Editing a minibinder against a phage head-tail connector protein

The target is a phage gp6-like head-tail connector protein from Ruminococcus, or possibly one domain of it.

Target sequence: MDILKDIVEHIRLDFDQTLLVDEEYTNAEERLHNFIENELPPEKSHEIDSLVNDVTNAMFHAAILYGIKYGARLTTELLE

Starting minibinder: MSVLEELKLRGLKVFREALGSGKSPEEDKKLFNELVSIAREVVREAGAEGSEFGKLVEEIYEKYKNGIPYRYDFIELAKAIVRLV

This is the structural model for those sequences.
Amino acid sequence: MDILKDIVEHIRLDFDQTLLVDEEYTNAEERLHNFIENELPPEKSHEIDSLVNDVTNAMFHAAILYGIKYGARLTTELLE
Amino acid sequence: MSVLEELKLRGLKVFREALGSGKSPEEDKKLFNELVSIAREVVREAGAEGSEFGKLVEEIYEKYKNGIPYRYDFIELAKAIVRLV
């Protein structure tokens, strides 16, 4: 039971290292933050910040799972 | 495993949790304090206090030690940890 959870956790930690040095991602996060901090009242800025966490966390989890699944399929098809 | 690699793994675990869902403001502040502490320790262990990343970590610490951090502050701290290790 915990083995599958550990595998997923390891994959996410490794993915985070890749993501954190990706200039396209980090630039997009900076642009989003500048809008949130500078264009919204403080209570709304923190509320939106939290909603972005909810959306991105769910999306990253789903993307990791589908990426593993279809990456394995693609590799199998290319080796044929 | 080196002290720096252990600090990086701890920092990445805190970062992943910080960008998670359903956290209270108290949990966010706790995670921020933990992540900035790890980042400052990485800077010290790497001898990087004078680097751009070391200066950035200290700026974030000073700006938010009495405030509420944003997700981007966690991202900048985690970037510093990854880049310095």
């Amino acid at each position: 039971m915990d083995i599958l959870k550990d595998i997923v956790e390891h994959i996410r930690l490794d993915f985070d290292q890749t993501l954190l040095v990706d200039e396209e991602y980090t630039n997009a996060e900076e642009r989003l933050h500048n809008f949130i901090e500078n264009e919204l009242p403080p209570e709304k800025s923190h509320e939106i910040d939290s909603l972005v966490n909810d959306v991105t966390n769910a999306m990253f989890h789903a993307a990791i799972l589908y990426g593993i699944k279809y990456g394995a399929r693609l590799t199998t098809e290319l080796l044929e | 495993m080196s002290v720096l690699e252990e600090l990086k793994l701890r920092g990445l675990k805190v970062f992943r949790e910080a960008l998670g869902s359903g956290k209270s403001p108290e949990e966010d502040k706790k995670l921020f304090n933990e992540l900035v502490s790890i980042a400052r320790e990485v800077v010290r262990e790497a001898g990087a206090e004078g680097s751009e990343f070391g200066k950035l970590v200290e700026e974030i610490y000073e700006k938010y030690k009495n405030g509420i951090p944003y997700r981007y502050d966690f991202i900048e701290l985690a970037k510093a940890i990854v880049r310095l290790v």

Every structure and binding outcome here is a computed prediction, and nothing has been measured.

1. What does Tyr70Phe + Arg83Ile do to target engagement? The binder's Tyr70, in a loop, lies against the target's His33, Glu37, Ser45, His46 and Asp49 and hydrogen bonds to Ser45. Arg83, in helix 4, touches the target's Val21. Engagement is predicted to be much weaker, so the starting design remains the parent. The variant has no reliable bound structure. It gives up both a hydroxyl and a positive charge, and neither edit can be blamed alone.

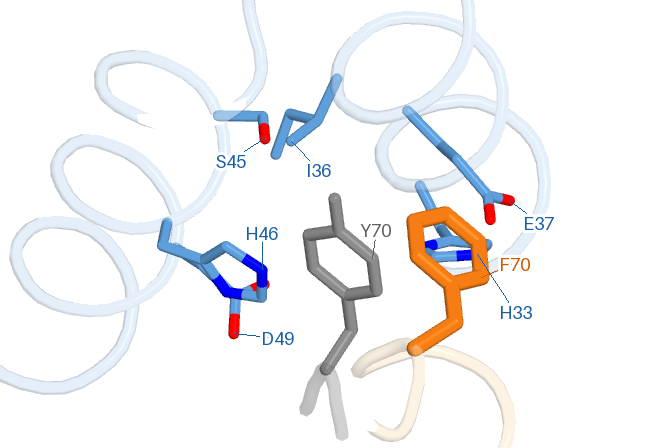
Tyr70Phe, overlaid on the parent's pose near the target's His33, Glu37 and Ser45, with the old side chain gray, the new one orange and target residues blue. Here and below, any dashes link polar atoms that lie close in one sampled model; a bond that most other predictions lack is treated as absent in the text.

2. Might Ser21Thr + Arg71Ile be expected to bind more poorly? Ser21, in a binder loop, hydrogen bonds to the target's Asp54 and Asn57. Arg71, in helix 4, forms a salt bridge with the target's Glu29, hydrogen bonds to Asn53, touches Val52 and Asp49, and holds Asp49 through a backbone hydrogen bond. Yes, far poorer binding is expected, and the parent stays. No dependable pose emerges. Isoleucine cannot form the salt bridge, which is a plausible cause, though the added methyl at position 21 may also contribute.

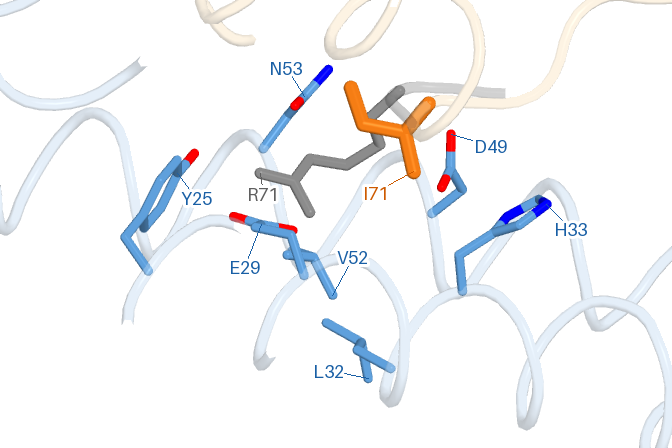
Arg71Ile, overlaid on the parent's pose near the target's Glu29, Asp49, Val52 and Asn53.

3. Does Arg16Tyr + Ile68Leu damage the interface? Arg16, in the binder's helix 1, rests against the target's Arg12, while the loop residue Ile68 touches the target's His46. Yes, predicted binding suffers, and both edits are dropped. The variant cannot be placed on the target with confidence. Trading a flexible cation for an aromatic ring is the bigger chemical change, but this pair does not isolate it.

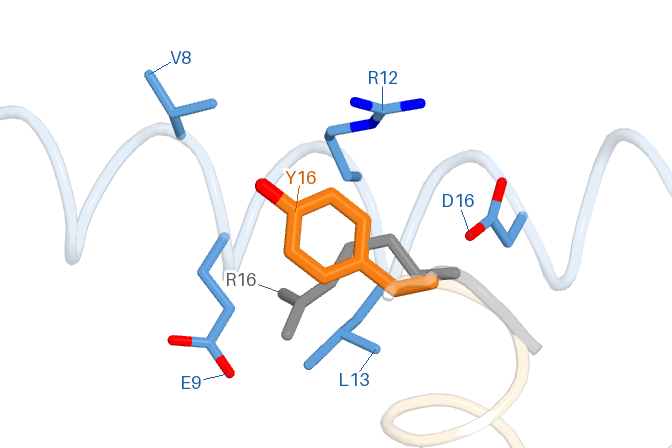
Arg16Tyr beside the target's Glu9, Arg12, Leu13 and Asp16.

4. What follows for engagement from Arg16Ile alone? The binder's arginine again starts out against the target's Arg12. The prediction is much weaker engagement, with no trustworthy pose, and the parent is unchanged. Contact between two arginines hardly explains such a loss. The target's Glu9 and Asp16 are nearby, however, so this patch may suit a long, positive side chain better than either isoleucine or tyrosine.

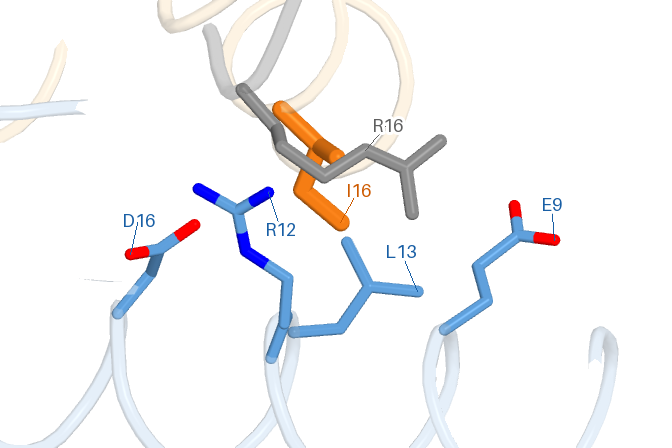
Arg16Ile, overlaid on the parent's pose near the target's Glu9, Arg12, Leu13 and Asp16.

5. Should we expect Phe15Tyr to bind more poorly? Phe15, in the binder's helix 1, sits against the target's Asp16 and Leu20. No, it should bind better, and it becomes the parent. Tyr15 keeps the same partners, while the binder's Tyr70 loses its hydrogen bond to the target's Ser45 and its contacts with His46 and Asp49. These changes do not explain the gain. Perhaps a ring with a polar tip suits a spot shared by an acid and a leucine.

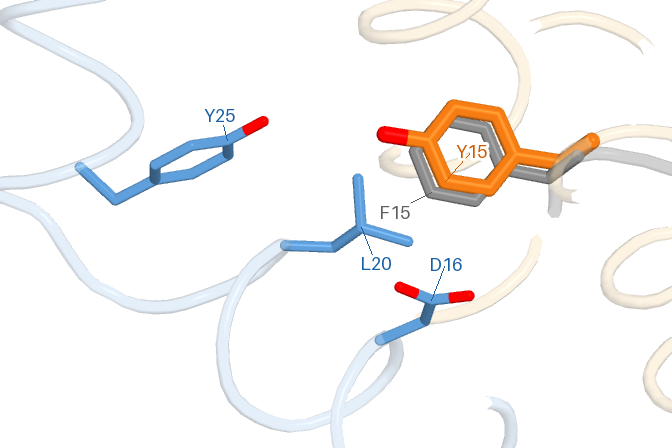
Phe15Tyr with the target's Asp16, Leu20 and Tyr25.

6. Would Ile68Gln + Lys79Gln harm the interface? In this parent, Ile68 makes no consistent contact with the target, and Lys79, in helix 4, only grazes the target's Leu20 and Thr26. No, predicted binding holds about level, and the parent is retained. Gln68 finds no steady partner either. Gln79 leans on Leu20 and hydrogen bonds to its backbone, but an exposed hydrogen bond may be worth little when water can do the same job.

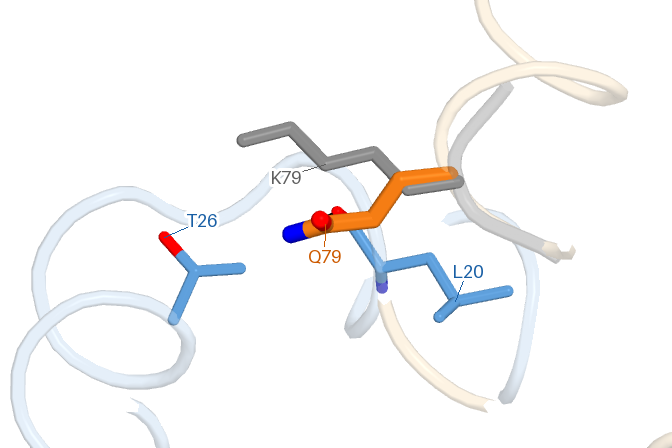
Lys79Gln next to the target's Leu20 and Thr26.

7. How does engagement respond to Ile68Asn? The binder's loop isoleucine still has no regular partner on the target. Probably there is no real change in predicted engagement, so the edit is not kept. Asn68 just brushes the target's His46. The position seems peripheral enough to take either a hydrophobic or a polar side chain.

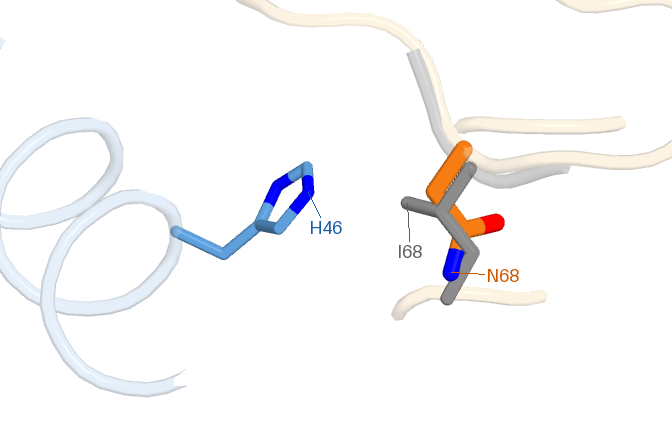
Ile68Asn near the target's His46.

8. Might Lys23Arg weaken binding? Lys23, in a binder loop, makes only glancing contact with the target's Asn53. No, binding should be similar, and the parent stands. Arg23 reaches the target's His46 as well as Asn53, but touches both lightly. Swapping one long cation for another at the rim presumably changes little.

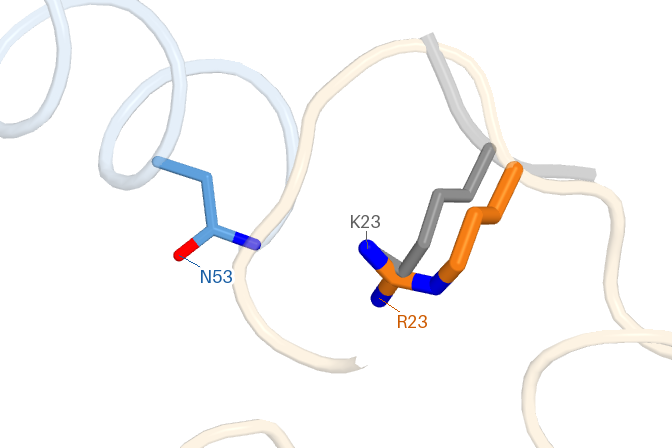
Lys23Arg near the target's Asn53.

9. Is the interface damaged by Tyr15Phe + Tyr70Leu? The binder's Tyr15 lies against the target's Asp16 and Leu20, and Tyr70 against the target's His33, Glu37 and Ser45. Yes, binding is predicted to suffer badly, and neither edit survives. No convincing bound structure is found. Reverting position 15 undoes a known gain, but the starting design had a clear pose with phenylalanine there. That casts suspicion on Leu70, which may be unable to cover the patch as a flat ring does.

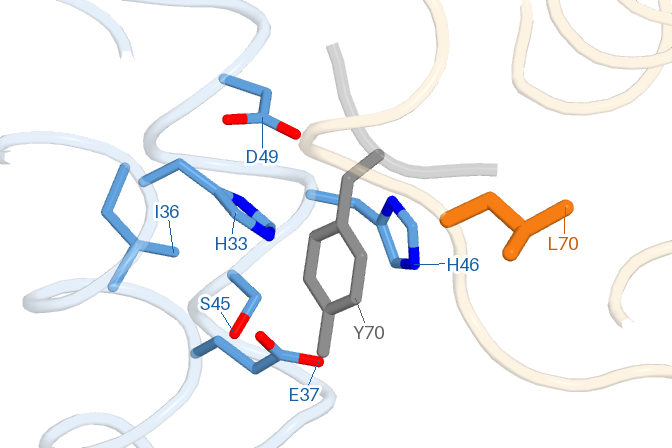
Tyr70Leu, overlaid on the parent's pose among the target's His33, Ile36, Glu37, Ser45, His46 and Asp49.

10. What is the consequence of Leu19Met + Tyr72Trp for engagement? Leu19, in the binder's helix 1, touches the target's Asn53 and hydrogen bonds through its backbone to Asn57. Tyr72, in helix 4, rests on the target's Glu29, Glu30 and His33. Stronger engagement is predicted, and both edits pass into the new parent. Trp72 keeps the tyrosine's partners and extends to the target's Thr26, while Met19 retains the backbone bond but no longer packs against Asn53. The binder's Val82 also meets the target's Val21. The broader indole ring may cover the target helix better, although the credit belongs to the pair.

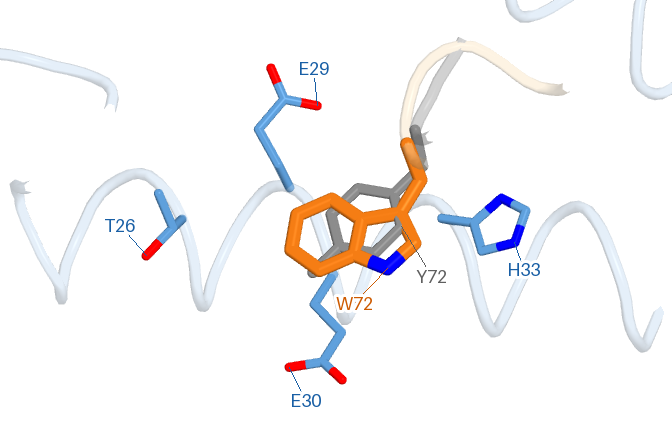
Tyr72Trp against the target's Thr26, Glu29, Glu30 and His33.

11. Might Arg71Ile by itself be expected to bind more poorly? The binder's Arg71 still pairs with the target's Glu29, hydrogen bonds to Asn53 and, through its backbone, to Asp49, and touches Val52. Yes, much poorer binding is expected, so the arginine stays. Ile71 keeps the backbone bond and contact with Asp49 and Asn53, but the salt bridge, the Asn53 hydrogen bond and the Val52 contact disappear. Neighboring binder residues shift too, with Tyr70 leaving the target's His33 and Trp72 leaving Thr26. Arginine's reach and charge appear to anchor this region, which would also account for design 2.

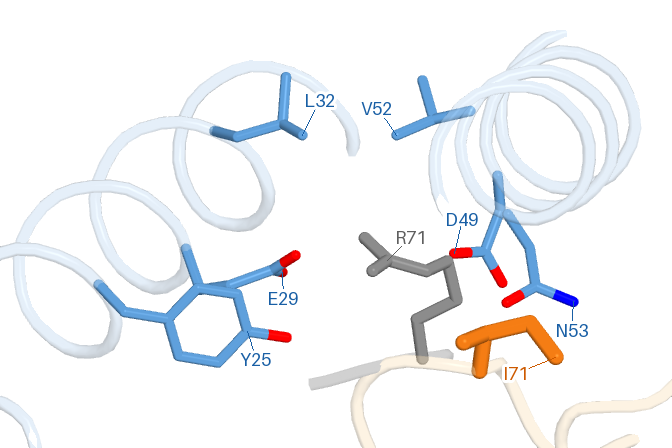
Arg71Ile among the target's Glu29, Asp49, Val52 and Asn53.

12. Does the interface suffer from Tyr64Arg + Tyr70Phe? Tyr64, in the binder's helix 3, only skims the target's Glu37, while Tyr70 now contacts the target's His33, Glu37, Ser45 and His46. No, predicted binding benefits, and this design takes over as parent. Arg64 forms a salt bridge with Glu37 and a hydrogen bond to His33. Phe70 adds the target's Ile36 and Asp49 to the ring's partners. A new charge pair beside a more hydrophobic ring plausibly explains the gain, though their shares are unknown. Tyr70Phe also appeared in design 1, so its effect may depend on its surroundings, or Arg83Ile may have caused that loss.

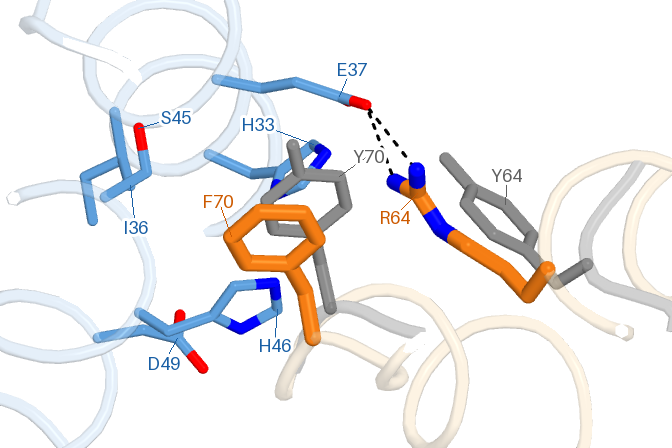
Tyr70Phe and Tyr64Arg with the target's His33, Ile36, Glu37, Ser45, His46 and Asp49.

13. What happens to engagement with Ile75Thr + Ala78Val? Both sit in the binder's helix 4, Ile75 against the target's Glu29 and Ala78 against the target's Leu20. Engagement is predicted to fall sharply, and the parent is kept. Thr75 loses Glu29 and scarcely reaches Leu20, while Val78 stays on Leu20. Threonine may leave too little hydrophobic bulk, or valine, which is branched and less suited to a helix, may fit badly where alanine sat.

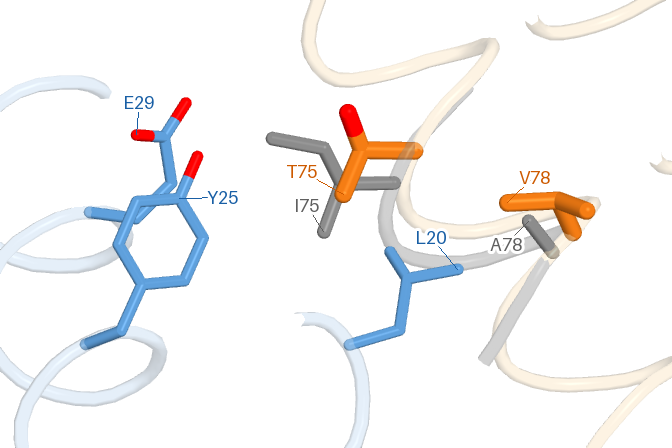
Ile75Thr and Ala78Val near the target's Leu20, Tyr25 and Glu29.

14. Would Arg83Met be expected to loosen binding? Near the end of the binder's helix 4, Arg83 makes only slight contact with the target's Val21. No, binding should be much the same, and the edit is left behind. Met83 settles more fully against Val21, a sensible hydrophobic match, but one that is probably too close to the edge to matter.

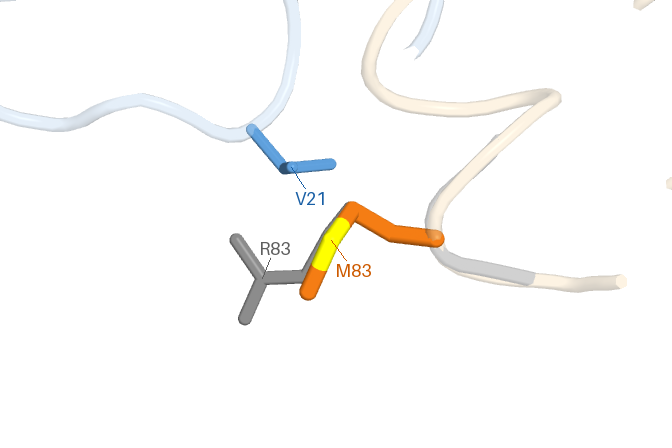
Arg83Met beside the target's Val21.

15. Does Trp72His + Ala78Ile hurt the interface? The binder's Trp72 spans the target's Thr26, Glu29, Glu30 and His33, and Ala78 touches the target's Leu20. Yes, binding likely suffers in the prediction, so the parent remains. His72 hydrogen bonds to Glu29 and still touches His33, but gives up Thr26 and Glu30. Ile78 stays on Leu20, while the binder's Tyr15 loses that residue and Arg71 loses its salt bridge with Glu29. The smaller ring may cover too little, and the larger side chain at 78 may displace Tyr15.

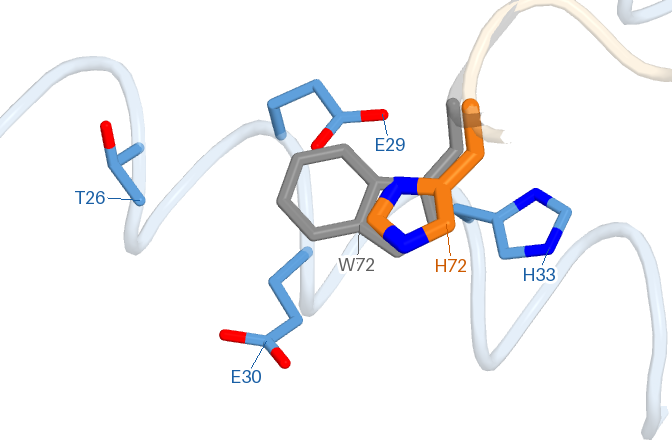
Trp72His against the target's Thr26, Glu29, Glu30 and His33.

16. How does Phe70Glu + Ile75His affect engagement? The binder's Phe70 nestles among the target's His33, Ile36, Glu37, Ser45, His46 and Asp49, and Ile75 touches the target's Glu29. Weaker engagement is predicted, and neither edit is carried forward. Glu70 hydrogen bonds to His33 and Ser45 but loses the ring's packing. His75 turns to the target's Leu20, Tyr25 and Thr26, hydrogen bonding to the last, and the binder's Lys63 loses its salt bridge with Glu37. The new hydrogen bonds probably cannot repay the lost hydrophobic contact, especially with a negative charge placed near Glu37 and Asp49.

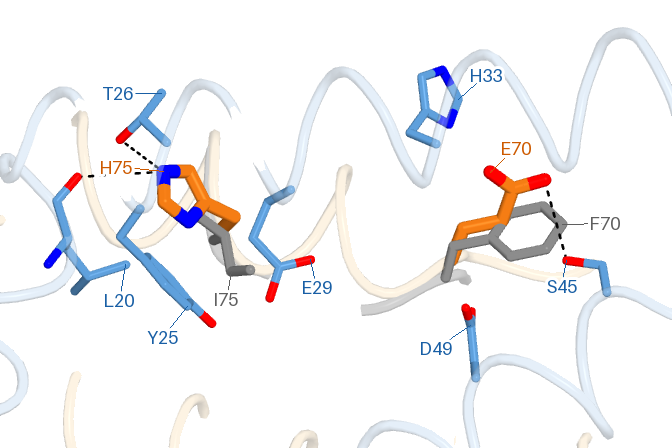
Phe70Glu and Ile75His with the target's Leu20, Tyr25, Thr26, Glu29, His33, Ser45 and Asp49.

The best overall is design 12, which carries Phe15Tyr + Leu19Met + Tyr64Arg + Tyr70Phe + Tyr72Trp. It has a confidently modelled interface and is predicted to bind far better than the starting design.

Final sequence: MSVLEELKLRGLKVYREAMGSGKSPEEDKKLFNELVSIAREVVREAGAEGSEFGKLVEEIYEKRKNGIPFRWDFIELAKAIVRLV

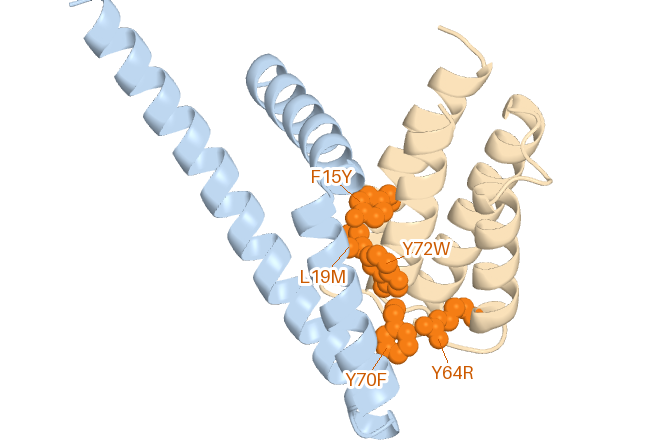
The final complex, with the target pale blue, the binder pale orange and the side chains that differ from the start as orange spheres.

The predictions favor a binder that meets this target's acidic helical surface with long positive side chains and broad rings. The clearest needs, each shown by a lone edit, are the binder's Arg71, which pairs with the target's Glu29, and Arg16, beside the target's Arg12 and Leu13. Tyrosine is preferred to phenylalanine at binder position 15, against the target's Asp16 and Leu20.

Paired edits point to an aromatic ring at binder position 70, between the target's His33 and His46, and to tryptophan at 72, spanning the target's Thr26 to His33. They also favor Arg64, which joins Lys63 at the target's Glu37, and keeping a hydrophobic Ile75 and a small Ala78. The binder's Met19, Gly20 and Ser21 supply hydrogen bonds around the target's Asn53, Asp54 and Asn57, while binder positions 23, 68, 79 and 83 offer little predicted gain. The changes to avoid are isoleucine in place of Arg16 or Arg71 and, less certainly, leucine or glutamate at 70, a small ring at 72, polar residues at 75 and branched ones at 78.